HypG is a bacterial accessory protein of hydrogenase 2. The site in question takes in a helix bearing both hydrophobic and acidic side chains, the neighbouring strands, and loops near both ends of the chain.

Target sequence: MCLGIPGKVVELNTKEQWAVIDCLGVRTKVYTPLVMEQIALGDFLMAHAGYAIGKIDVDEAKETLKLLEEISRNDCLF

The binder is a 91-residue minibinder, with this starting sequence: GHSYYPYLILKLKKGSFKKNRDKIIRLIDLEARRMKRKEPNGRLVLEFWKGDELLKTVIVDTPEEAADAIDEFVDKLPDGEYIEISLMIVA

In silico complex, binder last:
């Protein structure tokens, strides 16, 4: 998991406090007890060390992902 | 729990930064704007890491200043070497 990459929630378990997020095609499980807001499918999360650390505004997440994809085409930065 | 606040980690070679400078400035700007909504008095701090060794810490106020600091550091990197740069807000 690379810090600074928004991950889209594709699976959610609120009882066990985890989500599966899709980060640029890579799916990973993150634990969600640190996120104060309610999480829904399709939300974007920032994660660190296996934990979601916050929700990201959808438009900000999309712009971040676009920039990361453009950077990755030139070289690996993460 | 939350005493650290890393927001973006960049793993860069010299050539990668130079090719992507404007896009990296834009990434830093997006992160700084988001972080300033949460920490309006915070300052942007860059940490330069090689493995688990902290090599340099720089405090900056603008995305352009951050880019200049990265530029100065990567100009001194041997070709092919990576540096890991952590960006955070420190209040």
């Amino acid at each position: 998991m690379c810090l600074g990459i928004p991950g889209k929630v594709v699976e959610l378990n609120t009882k066990e406090q985890w989500a599966v997020i899709d980060c640029l095609g890579v799916r990973t499980k993150v634990y969600t007890p640190l996120v104060m807001e309610q999480i829904a499918l399709g939300d974007f999360l920032m994660a660190h060390a296996g934990y979601a650390i916050g929700k990201i505004d959808v438009d900000e997440a999309k712009e971040t992902l676009k920039l990361l994809e453009e950077i990755s085409r030139n070289d690996c930065l993460f | 729990g939350h005493s650290y606040y890393p927001y973006l980690i960049l793993k860069l070679k010299k050539g990668s930064f130079k090719k992507n400078r404007d896009k990296i400035i834009r990434l830093i700007d997006l992160e700084a704007r988001r972080m300033k909504r949460k920490e309006p008095n915070g300052r942007l701090v860059l940490e330069f890491w090689k493995g688990d060794e902290l090599l340099k810490t720089v405090i900056v106020d603008t995305p352009e200043e951050a880019a200049d600091a990265i530029d100065e550091f990567v100009d001194k990197l041997p070709d092919g070497e990576y540096i890991e740069i952590s960006l955070m807000i420190v209040a």

All structures here are computed models, so every effect on binding is a prediction rather than a measurement.

At the start, the binder's first helix lies against the target's helix. Binder Lys23 and Leu27 meet target Leu67 and Ile71, while binder Arg26 and Arg37 form salt bridges with target Glu63 and Glu60, respectively. The binder's first strand reaches target Leu3, Gly4 and Phe78. Each mutant carries replacements in the binder and is compared with the template, the best design so far.

## Mutant 1: p.His2Val and p.Ile9Leu

This pair is predicted to be harmless, and the template stays. Binder position 2 has no steady target contact with either side chain. Leu9 rests on target Leu3 just as Ile9 does, in keeping with their similar size and hydrophobicity.

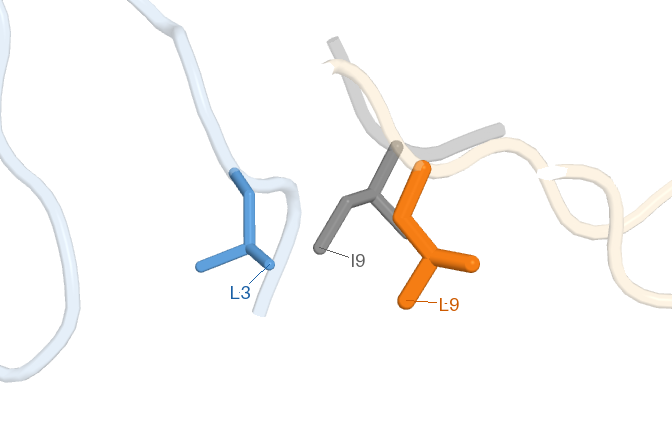
The p.Ile9Leu replacement beside target Leu3, with the old side chain gray, the new one orange and the target blue. The close-ups each come from a single predicted structure, whose polar contacts are dashed; a bond that most other predictions lack is treated as absent in the text.

## Mutant 2: p.Lys11Ala

With p.Lys11Ala the design ranks about the same, so it is not kept. Binder Lys11 lies against target Phe78, whereas Ala11 touches target Leu77 and makes a backbone-to-backbone hydrogen bond with it. Such a bond needs no long side chain, which may be why alanine suffices.

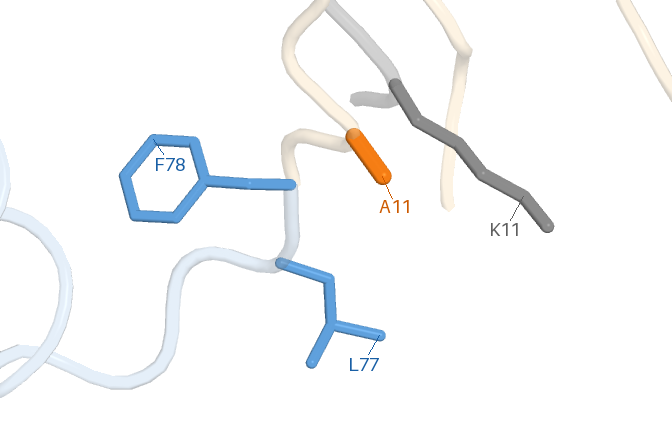
The p.Lys11Ala replacement with target Leu77 and Phe78.

## Mutant 3: p.His2Phe and p.Leu27Thr

These replacements bring a large predicted loss and are dropped. Binder Leu27 sits among target Leu67, Leu68 and Ile71 in the template, but the mutant cannot be placed reliably. As binder His2 has no steady contact, the likelier cause is Thr27, which is small and polar for this hydrophobic patch.

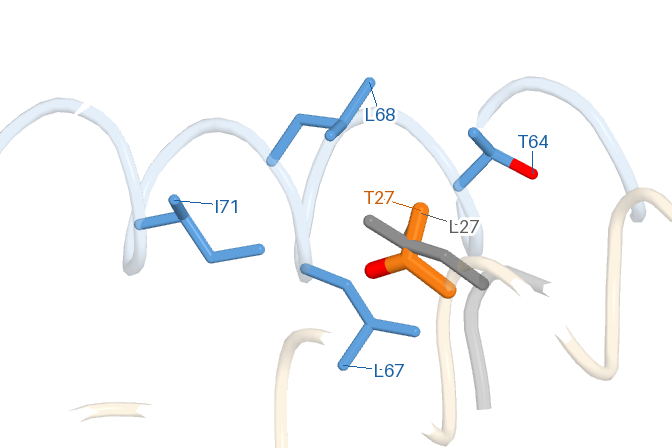
The p.Leu27Thr replacement with target Thr64, Leu67, Leu68 and Ile71.

## Mutant 4: p.Ile9Trp and p.Leu27Lys

The mutant ranks far worse and is discarded. No dependable model of its complex emerges. Binder Lys27 would bring a charge to the hydrophobic patch, and Trp9 would add bulk where isoleucine meets target Leu3. Either could be responsible.

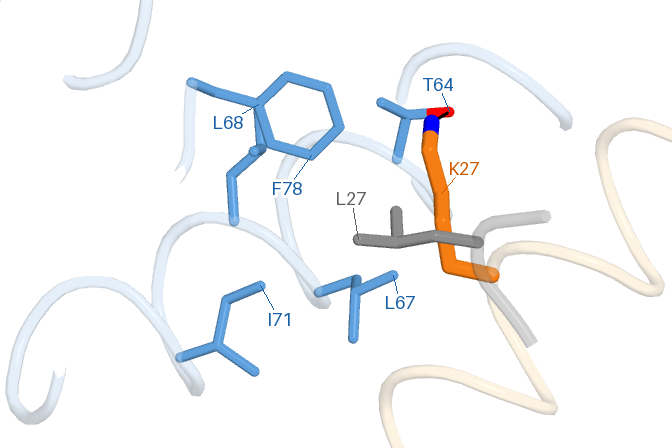
The p.Leu27Lys replacement with target Leu67, Leu68, Ile71 and Phe78.

## Mutant 5: p.Arg34Met and p.Lys38Gln

This pair comes out ahead in the prediction and becomes the template. Binder Arg34 only grazes target Met46 and Glu60, while Met34 settles against target Met46, Ile56 and Thr64. Binder Gln38 hydrogen-bonds to the backbone of target Ile53, where Lys38 has no steady partner. Elsewhere, binder Lys23 gains a salt bridge with target Glu70. An uncharged side chain plausibly suits the hydrophobic surface around target Met46, though the two replacements' effects cannot be separated.

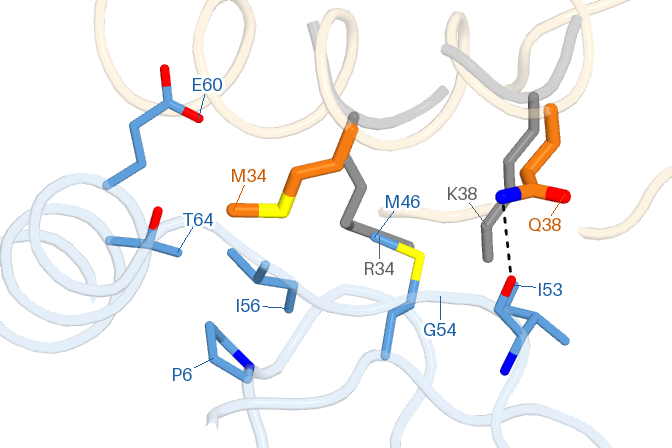
The p.Arg34Met and p.Lys38Gln replacements with target Met46, Ile53, Ile56 and Thr64, the old binder overlaid on the new pose.

## Mutant 6: p.Met34Phe

On its own, p.Met34Phe is predicted to be helpful, and it is carried forward. Binder Phe34 keeps the contact with target Met46 and trades target Ile56 and Thr64 for Ile53 and Gly54. Binder Tyr7 now also reaches target Ile53, and binder Leu30 reaches target Thr64. The flat ring may cover the target's strands better than a flexible methionine does.

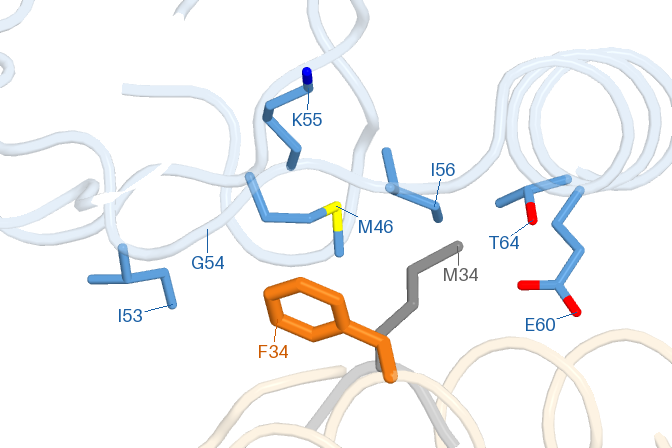
The p.Met34Phe replacement with target Met46, Ile53, Gly54 and Ile56.

## Mutant 7: p.Glu31His

The prediction is level for p.Glu31His, and the template stands. Both side chains touch target Gly4, and histidine adds a hydrogen bond to its backbone. The contacts do not explain why that bond brings no gain.

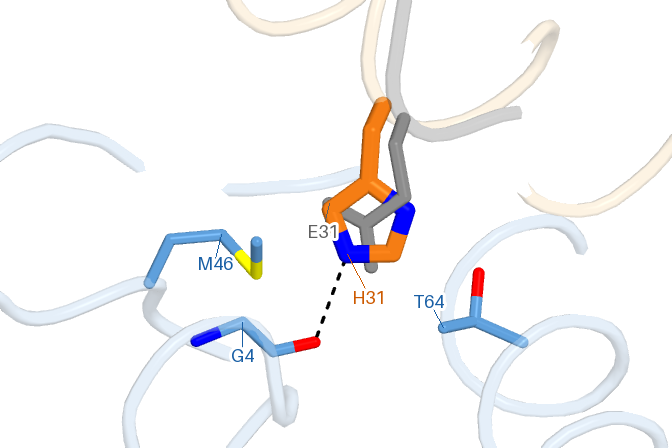
The p.Glu31His replacement with target Gly4, Met46 and Thr64.

## Mutant 8: p.Lys19Asn and p.Leu30Asn

Together these come out far behind in the prediction and are not kept. Binder position 19 loses its contact with target Knob-end residue Asn74. Binder Leu30 lies across target Glu60, Glu63 and Thor64, whereas Asn30 touches Glu60 and hydrogen-bonds to Glu63. A polar bond may be a poor exchange for leucine's nonpolar packing, although position 19 could contribute too.

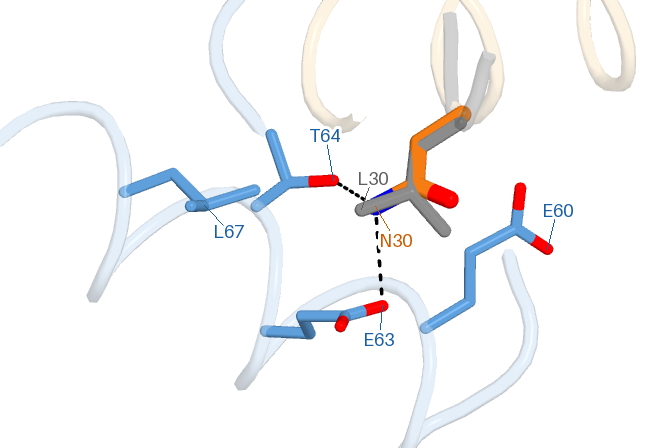
The p.Leu30Asn replacement with target Glu60, Glu63, Thr64 and Leu67.

## Mutant 9: p.Ile9Thr and p.Ser16Lys

Neither gain nor loss is predicted, so the template is unchanged. Binder Thr9 gives up target Leu3 and only brushes target Leu77 and Phe78. At binder position 16, a hydrogen bond to the backbone of target Asn74 gives way to a salt bridge with target Asp75. The effects may cancel, or both may be small.

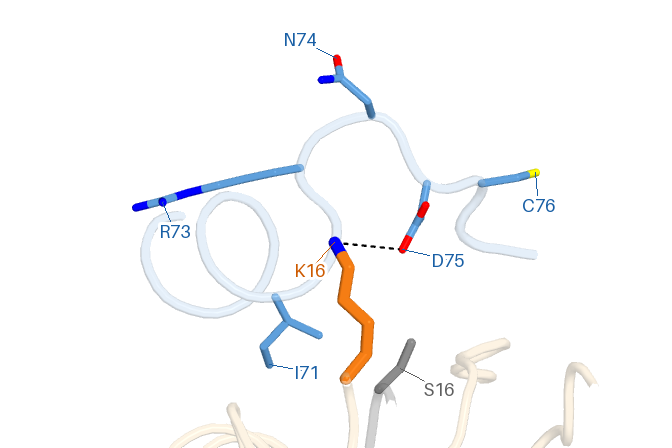
The p.Ser16Lys replacement with target Asn74 and Asp75.

## Mutant 10: p.Leu27Tyr and p.Arg37Val

This combination is predicted to be very harmful and is dropped. Its position on the target is uncertain. Binder Tyr27 may be too large for leucine's place against target Leu68 and Ile71, and Val37 cannot form arginine's salt bridge with target Glu60.

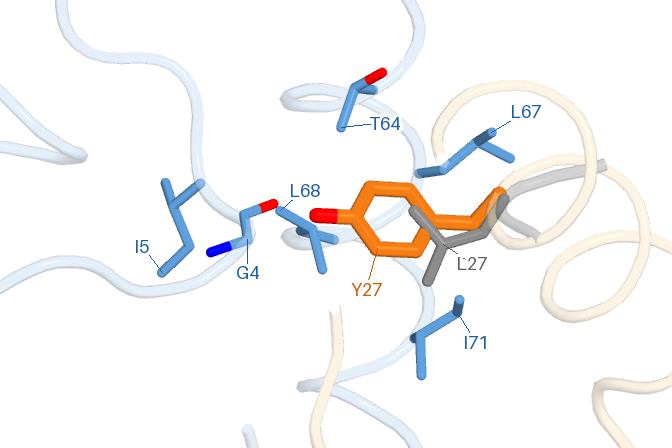
The p.Leu27Tyr replacement overlaid on the template's pose, with target Leu67, Leu68 and Ile71.

## Mutant 11: p.Leu30Ile

The p.Leu30Ile mutant ranks alongside the template, which is retained. Binder Ile30 still lies on target Glu60 and Glu63, and binder Leu27 takes over the contact with target Thor64. Either aliphatic side chain seems able to cover the carbon stems of these glutamates.

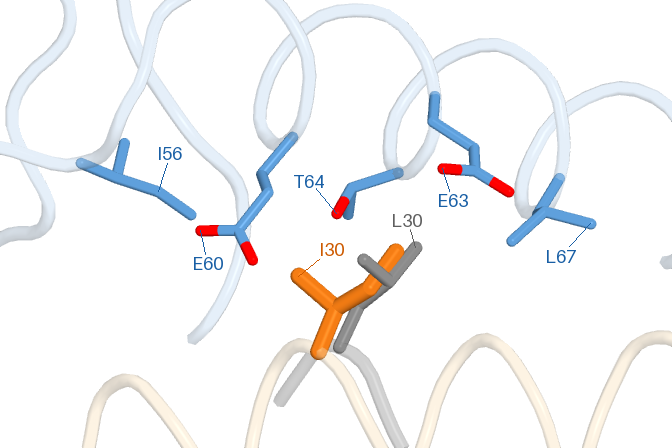
The p.Leu30Ile replacement with target Glu60, Glu63 and Thor64.

## Mutant 12: p.Lys23Tyr

A large predicted loss follows from p.Lys23Tyr alone, so lysine stays. Binder Lys23 runs along target Leu67 and Ile71 and pairs its charge with target Glu70. The mutant yields no trustworthy pose, perhaps because tyrosine lacks both the charge and the slender, flexible shape.

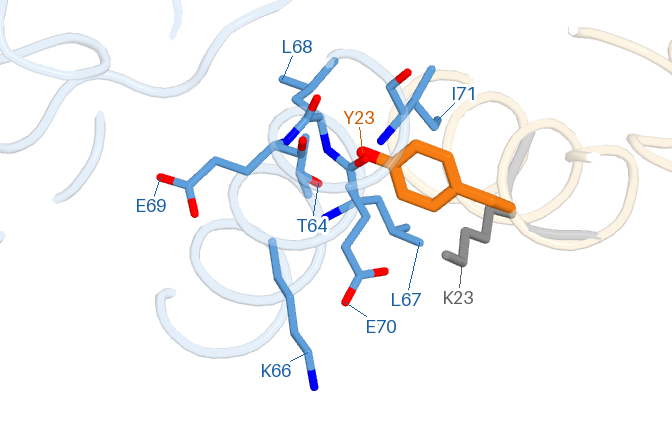
The p.Lys23Tyr replacement overlaid on the template's pose, with target Leu67, Glu70 and Ile71.

## Mutant 13: p.Lys23Glu and p.Leu27Trp

The pair ranks far worse and is set aside. With no reliable placement, the reasons are inferred from the template. Binder Glu23 would face the like charge of target Glu70, and Trp27 could crowd target Leu68 and Ile71.

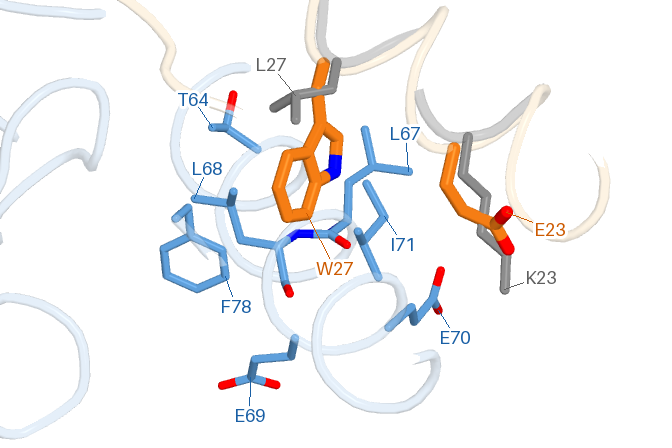
The p.Lys23Glu and p.Leu27Trp replacements overlaid on the template's pose, with target Leu67, Leu68, Glu70 and Ile71.

## Mutant 14: p.Lys11Leu and p.Arg37Lys

These are predicted to be harmless together, but are not adopted. In the current template binder Lys11 touches target Leu77 and bonds to it backbone to backbone, and Leu11 does the same. Binder Lys37 hardly reaches target Glu60, suggesting that arginine's salt bridge there is dispensable.

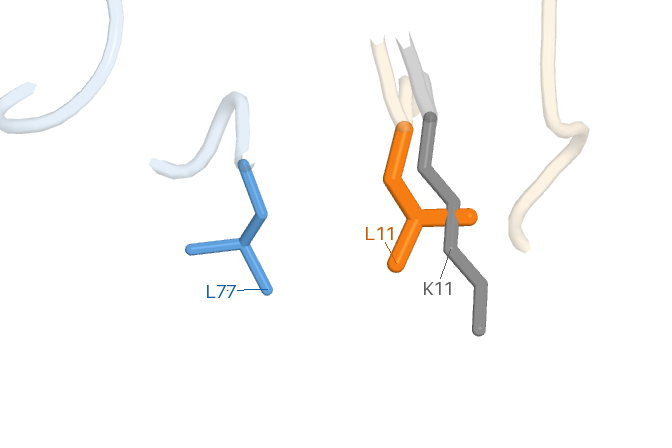
The p.Lys11Leu replacement with target Leu77.

## Mutant 15: p.Arg26Val and p.Glu31Met

The mutant comes out behind in the prediction and is not kept. Binder Val26 still touches target Leu67 but loses arginine's packing and salt bridge with target Glu63. Binder position 31 shifts from target Gly4 to Met46 and Thr64. The lost charge pair is a plausible cause, though it is not tested alone.

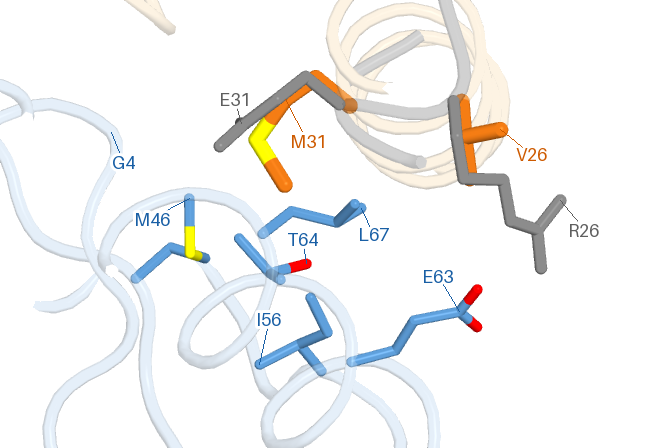
The p.Arg26Val and p.Glu31Met replacements with target Gly4, Met46, Glu63, Thr64 and Leu67.

## Mutant 16: p.Tyr7Phe and p.Glu31Gln

The predicted effect is neutral, leaving the template in place. Binder Tyr7 has a backbone hydrogen bond with target Gly4 and touches target Ile53, while Phe7 rests on target Leu3 instead. Binder Gln31 stays against target Gly4 and adds a hydrogen bond to its backbone, which may compensate.

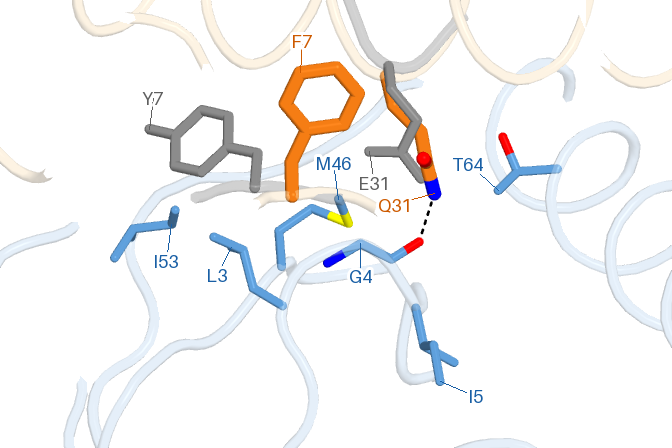
The p.Tyr7Phe and p.Glu31Gln replacements with target Leu3, Gly4 and Ile53.

## Mutant 17: p.Leu10Val and p.Leu30Glu

The result is a large predicted loss, and both replacements are dropped. No convincing complex is modelled. Binder Leu10 only skims target Leu77 and Phe78, so suspicion falls mainly on Glu30, which would put a negative charge beside target Glu60 and Glu63.

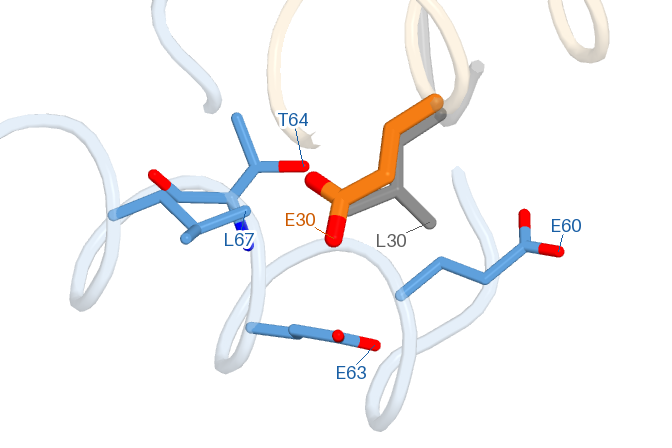
The p.Leu30Glu replacement overlaid on the template's pose, with target Glu60, Glu63 and Thor64.

## Mutant 18: p.Leu30His and p.Phe34Met

This mutant ranks far worse and is discarded. Its binding mode is unresolved. Binder Met34 gives up the favored ring against target Met46, Ile53 and Gly54, yet is tolerated in mutant 5. That points to the polar His30, in leucine's place on the target helix, as the probable larger problem.

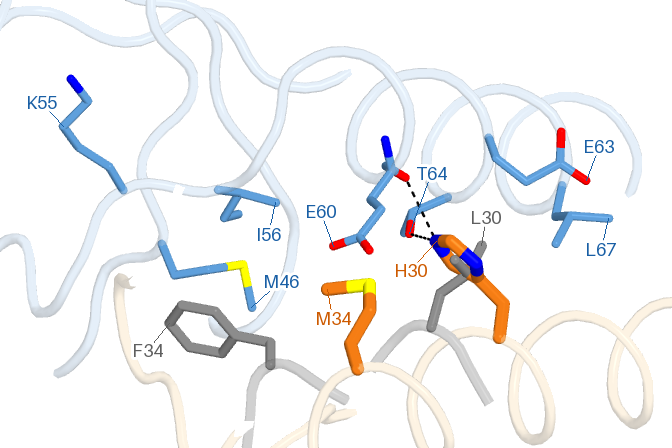
The p.Leu30His and p.Phe34Met replacements overlaid on the template's pose, with target Met46, Glu60, Glu63 and Thor64.

## Mutant 19: p.Leu12Met and p.Asn20Met

This pair gives a predicted gain and becomes the template. Binder Met12 touches target Cys76 as leucine does. Binder Met20 loses asparagine's hydrogen bond to target Asn74, but stays against that residue and extends to target Glu70 and Ile71. Wider nonpolar coverage of the helix may explain the gain, though neither replacement is tested separately.

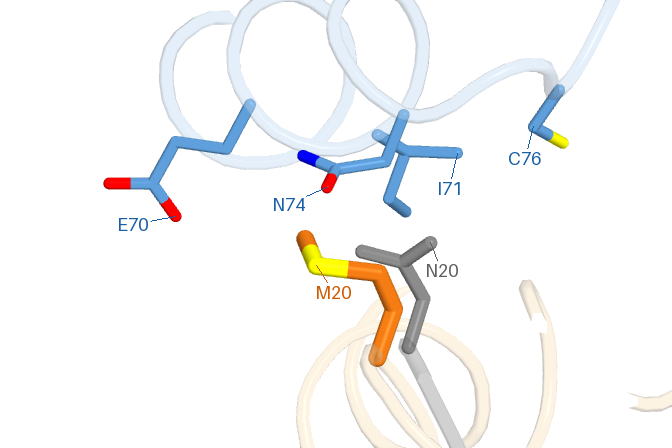
The p.Asn20Met replacement with target Glu70, Ile71, Asn74 and Cys76.

## The final design

Mutant 19 is the overall best and ranks far better than the start in the prediction. It carries p.Leu12Met, p.Asn20Met, p.Arg34Phe and p.Lys38Gln. Its interface is modelled with confidence, although binder Gln38 no longer shows a steady contact.

Final sequence: GHSYYPYLILKMKKGSFKKMRDKIIRLIDLEARFMKRQEPNGRLVLEFWKGDELLKTVIVDTPEEAADAIDEFVDKLPDGEYIEISLMIVA

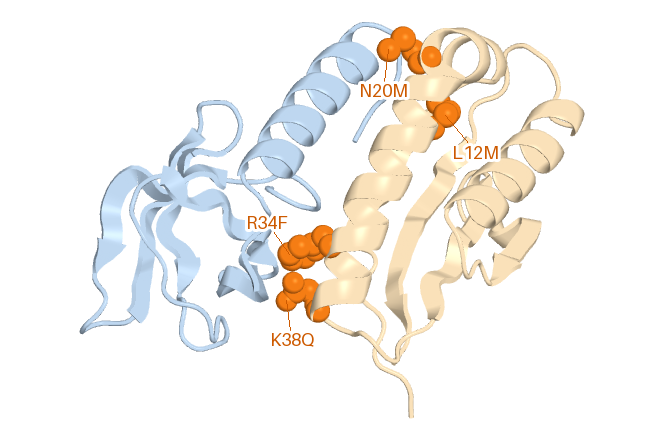
The whole final complex, with the target pale blue, the binder pale orange and the side chains that differ from the start as orange spheres.

## What the target wants

The predictions favor a binder helix with a hydrophobic face bordered by positive charges. On that face they favor leucine at position 27 against target Leu67, Leu68 and Ile71, leucine or isoleucine at 30 across target Glu60 and Glu63, and phenylalanine at 34 over target Met46, Ile53 and Gly54. Methionines at binder positions 12 and 20 are favored as a pair. Along the border, binder Lys23 pairs with target Glu70, and binder Arg26 probably helps through target Glu63.

The binder's strand adds backbone hydrogen bonds from positions 7 and 11 to target Gly4 and Leu77. Binder positions 7, 9, 11, 16, 31 and 37 each accept some change with no predicted gain.

The predictions argue against polar or charged side chains at binder positions 27 and 30, large aromatics at 23 and 27, and acidic residues facing the glutamates of the target helix. Of these warnings, only the one against tyrosine at 23 rests on a single replacement, and the others are inferred from pairs.